A surface made of a strand edge flanked by helices poses two chemical problems for a binder. The strand's backbone amides and carbonyls need hydrogen-bond partners once water is displaced, and the nonpolar side chains around them need a complementary shape. The target here, an NADP-dependent 7-alpha-hydroxysteroid dehydrogenase from Stappiaceae, offers such a site.

Target sequence: MRLAKAVFPHIGNHGCGSFVAISGIEAGQPRLPFTLGPTRLALHGFIQLLADRYGRQGIRFNAVAPGLMESAHAEFHPEWTETVPMGRVGRNEEVGRTIAFLLSEASSYITGQCLTVDGGVNRPVGN

Starting minibinder, 90 residues: MRRDFDRDGREIARSDESPLDPSDPDVLERFRESSGRRRLTRAQREALERAAADIVARSQGRIILVGFFLNPDGTLRVESKAIDPRLRRR

Every structure and outcome below comes from computation, and none from measurement.

At the start, binder Ile64 and Val66 pair through their backbones with target Ile22 and Val20, while the binder's second helix lies along a target helix from Asn92 to Leu103. Each mutant is built on and compared with the reference, the best design so far.

We begin with Leu28→Glu and Leu48→Met. Binder Leu28, in the first helix, rests on target His14, and binder Leu48, in the second, covers target Ala100 and Leu103. With these changes, predicted binding gets worse. The methionine keeps the same partners, but the binder shifts and the glutamate meets target Asn13. Trading a nonpolar side chain for a charge may be the cost, though the changes cannot be separated.

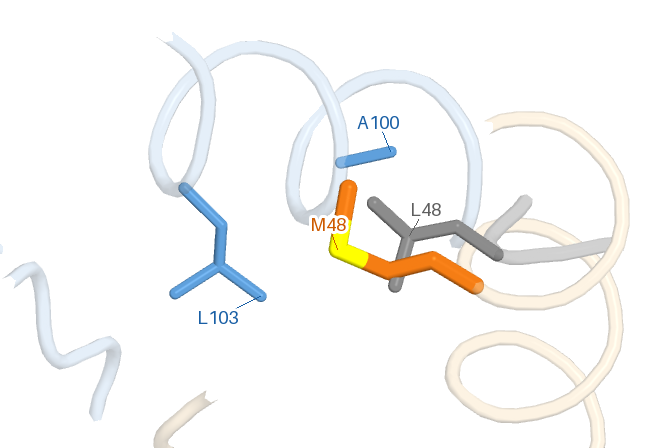
Leu48→Met beside target Ala100 and Leu103, with the old side chain in gray, the new one in orange and target residues in blue. Here and below, any dashes link polar atoms that lie close in one sampled model; the description keeps to bonds found in a majority of the models.

Leu48→Phe and Glu49→Ala alter that same leucine and its neighbor, which lies against target Gly96 and Arg97. Compared with the reference, this pair is predicted to reduce affinity greatly. No reliable binding arrangement emerges, so there are no new contacts to read. A rigid ring may be too bulky between the helices, but the lost glutamate could also matter.

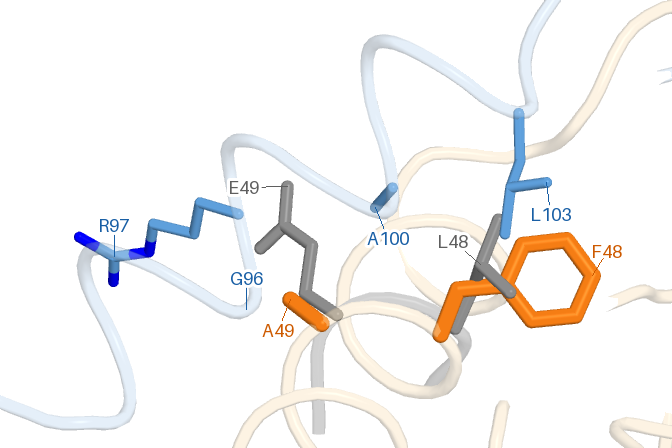
Leu48→Phe and Glu49→Ala with target Gly96, Arg97, Ala100 and Leu103.

Arg39→His changes a loop residue with no stable partner, and Ile63→Leu a strand residue touching target Leu43. The computed call is no real difference. In a shifted arrangement, the leucine keeps target Leu43 and adds Ser23, suggesting that either aliphatic shape fits here. The starting design remains the reference.

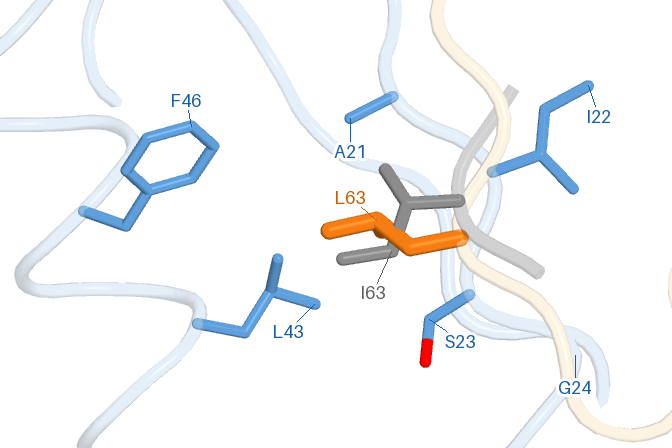
Ile63→Leu among target residues including Ser23, Leu43 and Phe46.

Phe31→Tyr adds a hydroxyl to a first-helix ring that sits on target Cys16. For this change, binding is expected to rise, and the mutant becomes the reference. The tyrosine only grazes target Cys16 and Gly17. The gain belongs to this single change, but the contacts do not explain it.

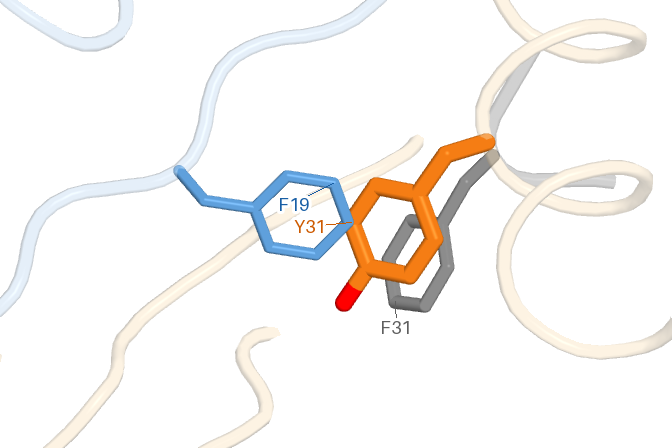
Phe31→Tyr near target Phe19, with the old binder superimposed on the new arrangement.

Next come Arg62→Lys and Ile63→Lys. Binder Arg62, in a loop, shares a backbone hydrogen bond with target Gly24, and binder Ile63 now contacts target Thr39 and Leu43. The prediction is a large regression from the reference. Binder Lys62 merely brushes the glycine, while Lys63 hydrogen-bonds to target Ser23, keeps Thr39 and leaves Leu43. A new polar contact probably cannot repay the lost backbone pairing and nonpolar packing.

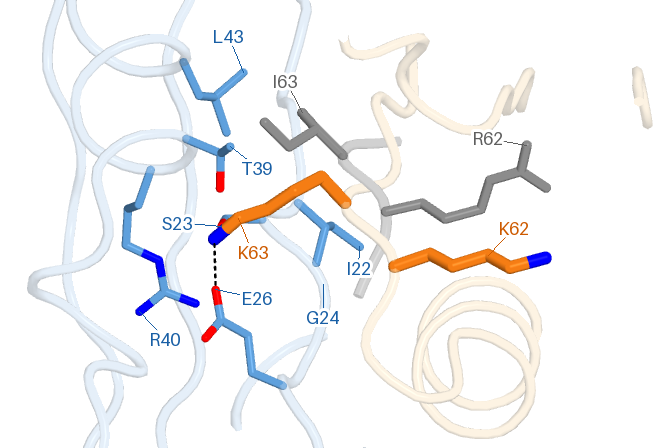
Arg62→Lys and Ile63→Lys near target Ser23, Gly24, Thr39 and Leu43.

Gln44→Met, in the second helix, and Thr75→Ser, in a strand, replace residues with no lasting hold on the target. Here predicted binding stays about where it was. Neither new side chain engages the target, which likely explains the indifference, and neither is kept.

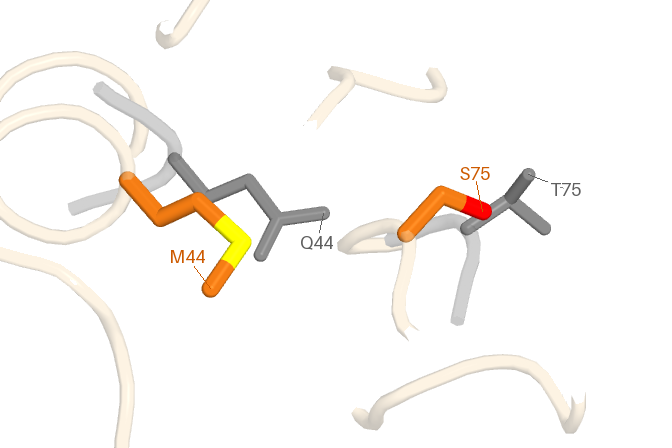
Gln44→Met and Thr75→Ser, with no target residue near enough to show.

Glu29→Trp changes a first-helix residue without a regular partner. It comes with Val66→Trp, where the valine pairs with the backbone of target Val20 and leans on target Ile22. Together they are predicted to reduce affinity sharply. The binder can no longer be placed with confidence. Crowding at the paired strand is a plausible cause, since an indole needs far more room than valine.

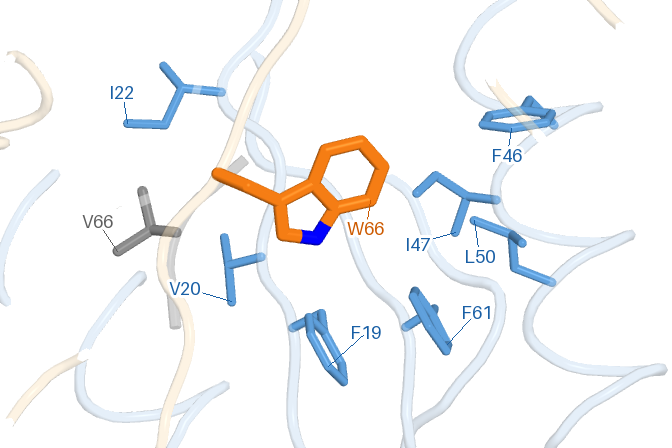
Val66→Trp among target residues including Val20, Ile22, Leu50 and Phe61.

Glu29→Phe revisits that helix position, alongside Ile64→Ser at the residue paired with target Ile22. The computed call is essentially a tie, so the reference stands. The serine retains the backbone hydrogen bond, and the phenylalanine reaches target Gln57. Binder position 64 seems to work mainly through its backbone, although opposing effects could be cancelling.

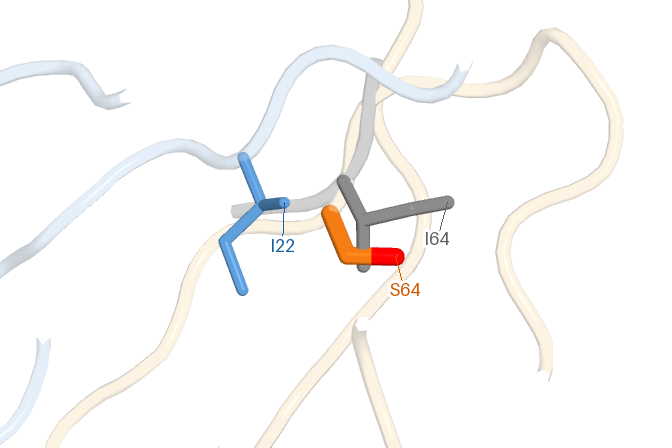
Ile64→Ser opposite target Ile22.

Arg38→Lys and Glu49→Asp both conserve charge. The loop arginine hydrogen-bonds to the backbone of target Gly15, and the glutamate touches target Arg97. Binding is expected to fall steeply. The aspartate keeps its partner, but the lysine has no steady one, and binder Leu48 slips off target Leu103. Lysine may lack the reach and hydrogen-bond geometry of arginine, though the shorter acid could share the blame.

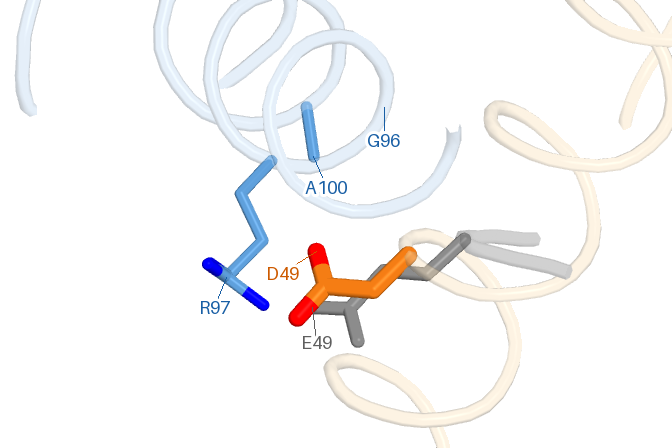
Glu49→Asp beside target Gly96, Arg97 and Ala100.

Pro22→Ile and Ser35→His both lie in loops. In the current reference the proline has no stable contact, and the serine skims target Gly15. The prediction is an improvement, and both changes are carried forward. As the binder resettles, its Ile22 nestles against target Phe19, Leu50 and Phe61, and its backbone hydrogen-bonds to target Tyr54. The histidine only brushes target Cys16. Covering that hydrophobic patch is the likelier source of the gain, though neither change is tested alone.

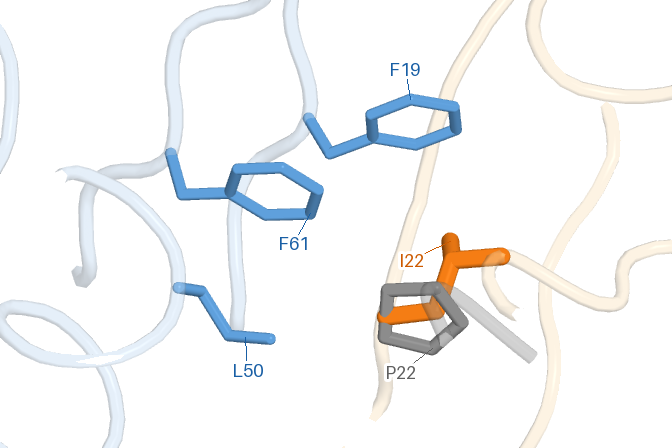
Pro22→Ile with target Phe19, Leu50 and Phe61.

Consider Tyr31→Leu with Ala52→Asn. The tyrosine now rests on target Phe19, and the alanine, in the second helix, on target Gly96 and Ile99. Predicted binding gets much worse. The leucine turns to target His14, and binder Ile22 loses target Phe19 and Leu50. The asparagine keeps the alanine's partners and adds a hydrogen bond to the glycine backbone. Either the missing ring or extra bulk between the helices could pull the binder off the hydrophobic patch.

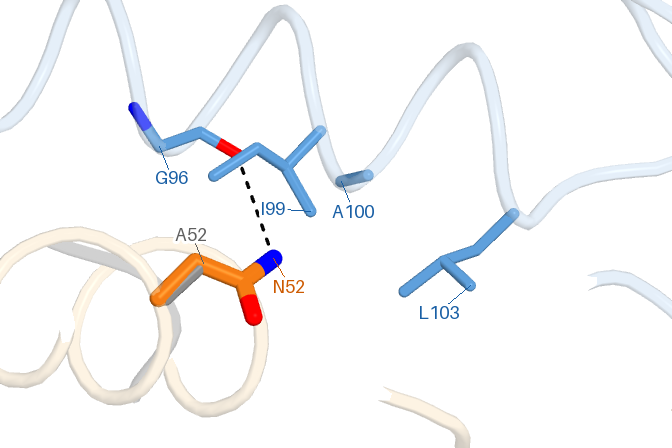
Ala52→Asn facing target Gly96, Ile99, Ala100 and Leu103.

Leu65→Ile alters a strand residue lying over target Phe19 and Ala21, and Leu87→Phe a loop residue with no consistent contact. The pair is predicted to reduce affinity. The isoleucine exchanges target Phe19 for Phe8, and the new phenylalanine finds target Leu3. Binder Leu20 and Ile22 also leave target Phe19, suggesting that contacts gained elsewhere do not replace the cluster around this ring.

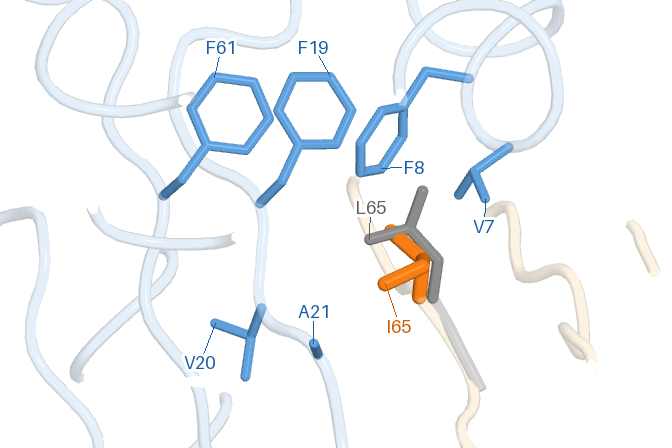
Leu65→Ile near target Phe8, Phe19 and Ala21.

Ile22→Phe and Leu65→Thr change the binder's loop residue on target Phe19, Leu50 and Phe61 and its strand residue on target Phe19 and Ala21. The computed call is worse. The new ring lands on target His14, while the threonine touches target Val7 and Phe8 and hydrogen-bonds to the valine's backbone. The ring may fit the patch poorly, or threonine may be too small and polar to cover target Phe19.

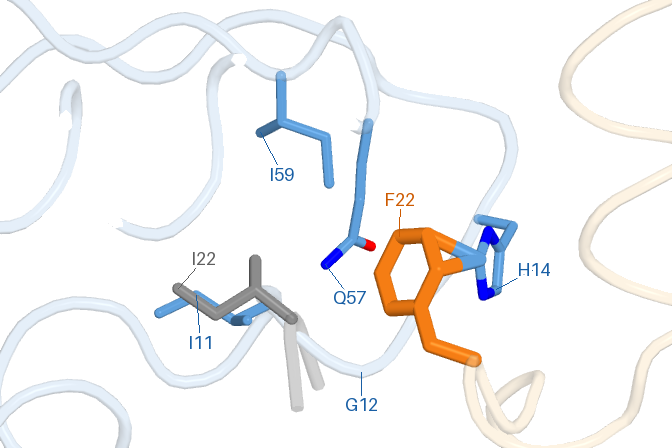
Ile22→Phe near target Ile11, His14 and Ile59, with the old binder superimposed on the new arrangement.

Arg32→Asn and Arg39→Asn each remove a positive charge. Binder Arg32, in the first helix, lightly touches target His14 through Gly17, Gln57 and Ile59, and binder Arg39 now forms a salt bridge with target Glu105. Binding is expected to fall. Binder Asn32 settles on target Gly15 and Ile59, but the salt bridge disappears and binder Ile22 loses target Leu50 and Tyr54. Both the lost charge pair and the loosened loop may contribute.

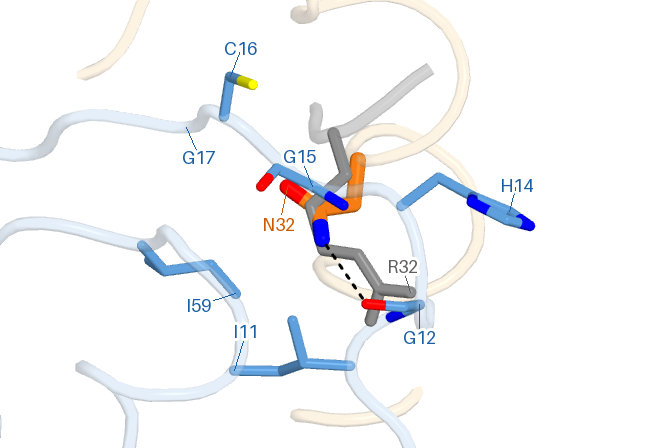
Arg32→Asn among target residues including His14, Gly15 and Ile59.

Val66→Tyr, on its own, replaces the strand valine tucked against target Val20 and Ile22. The prediction is a large regression. The backbone pairing survives, and the ring contacts target Ile22, Ile99 and Leu103. However, binder Leu48 loses target Ala100, and binder Ala52 loses target Gly96. The ring probably wedges the helices apart, a size problem consistent with the earlier tryptophan mutant.

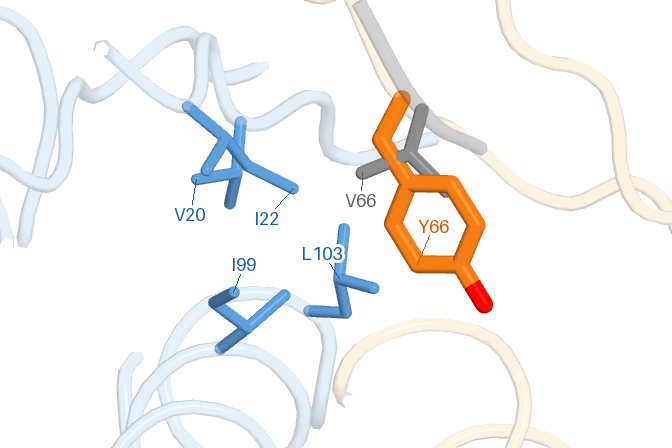
Val66→Tyr with target Val20, Ile22, Ile99 and Leu103.

Pro19→Asp and Glu33→Asp change loop residues that lack stable target contacts. Predicted binding gets better, and this mutant becomes the reference. Binder Asp19 has no steady partner, Asp33 just grazes target Gly15, and binder Gly61 switches its backbone hydrogen bond from target Gly24 to Ile25. These small differences offer no clear explanation.

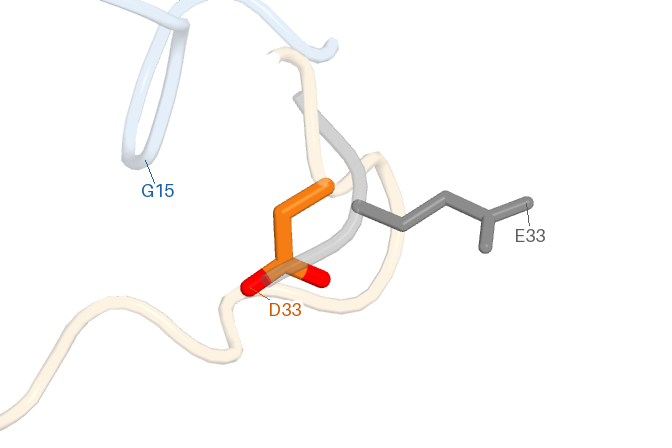
Glu33→Asp near target Gly15.

Glu49→Val removes the acid lying against target Arg97. It is predicted to roughly preserve affinity, and the reference is retained. Valine touches the same arginine, so the charge appears dispensable. This hints that the earlier losses involving binder position 49 owe more to the accompanying changes, Leu48→Phe and Arg38→Lys.

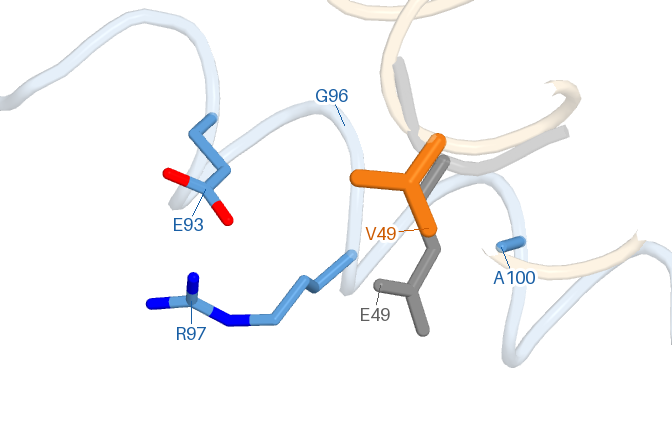
Glu49→Val beside target Glu93, Gly96, Arg97 and Ala100.

The best design overall carries Pro19→Asp, Pro22→Ile, Phe31→Tyr, Glu33→Asp and Ser35→His. It is predicted to bind far better than the start, with a confidently modelled interface.

Final sequence: MRRDFDRDGREIARSDESDLDISDPDVLERYRDSHGRRRLTRAQREALERAAADIVARSQGRIILVGFFLNPDGTLRVESKAIDPRLRRR

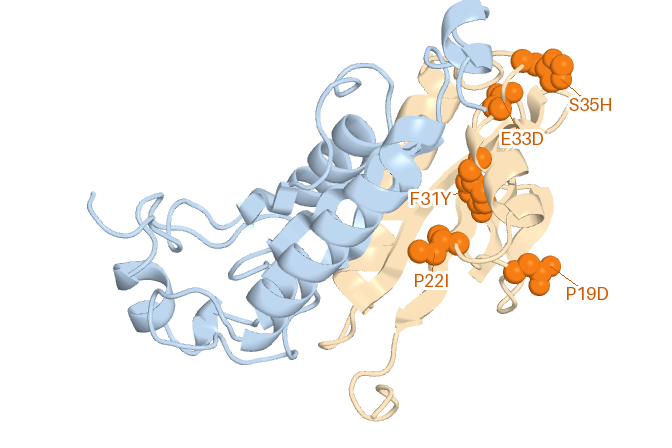
The final complex, with the target in pale blue, the binder in pale orange and side chains that differ from the start as orange spheres.

The predictions favor a binder whose backbone, at positions 61, 62, 64 and 66, pairs with target Ile25, Gly24, Ile22 and Val20. Along that strand, they favor isoleucine or leucine at 63, leucine at 65 and a compact valine at 66, while 64 appears to tolerate serine. Binder Leu48 and Ala52 fit closely against the target helix, and position 49 need not be acidic.

They also favor nonpolar cover for target Phe19, supplied by binder Leu20, Ile22, Leu28, Tyr31 and Leu65, with the isoleucine extending to target Leu50 and Phe61. At the polar rim, arginine is preferred at binder position 38, which in the final model bonds to the backbones of target Cys16 and Leu103 and forms a salt bridge with target Glu105.

The clearest thing to avoid is a large aromatic residue at binder position 66. Paired changes also argue, less directly, against extra bulk at 48 or 52, charge at 28 or 63, and removing the rim arginines. New contacts are not favored when they come at the expense of the helix packing or the cluster around target Phe19.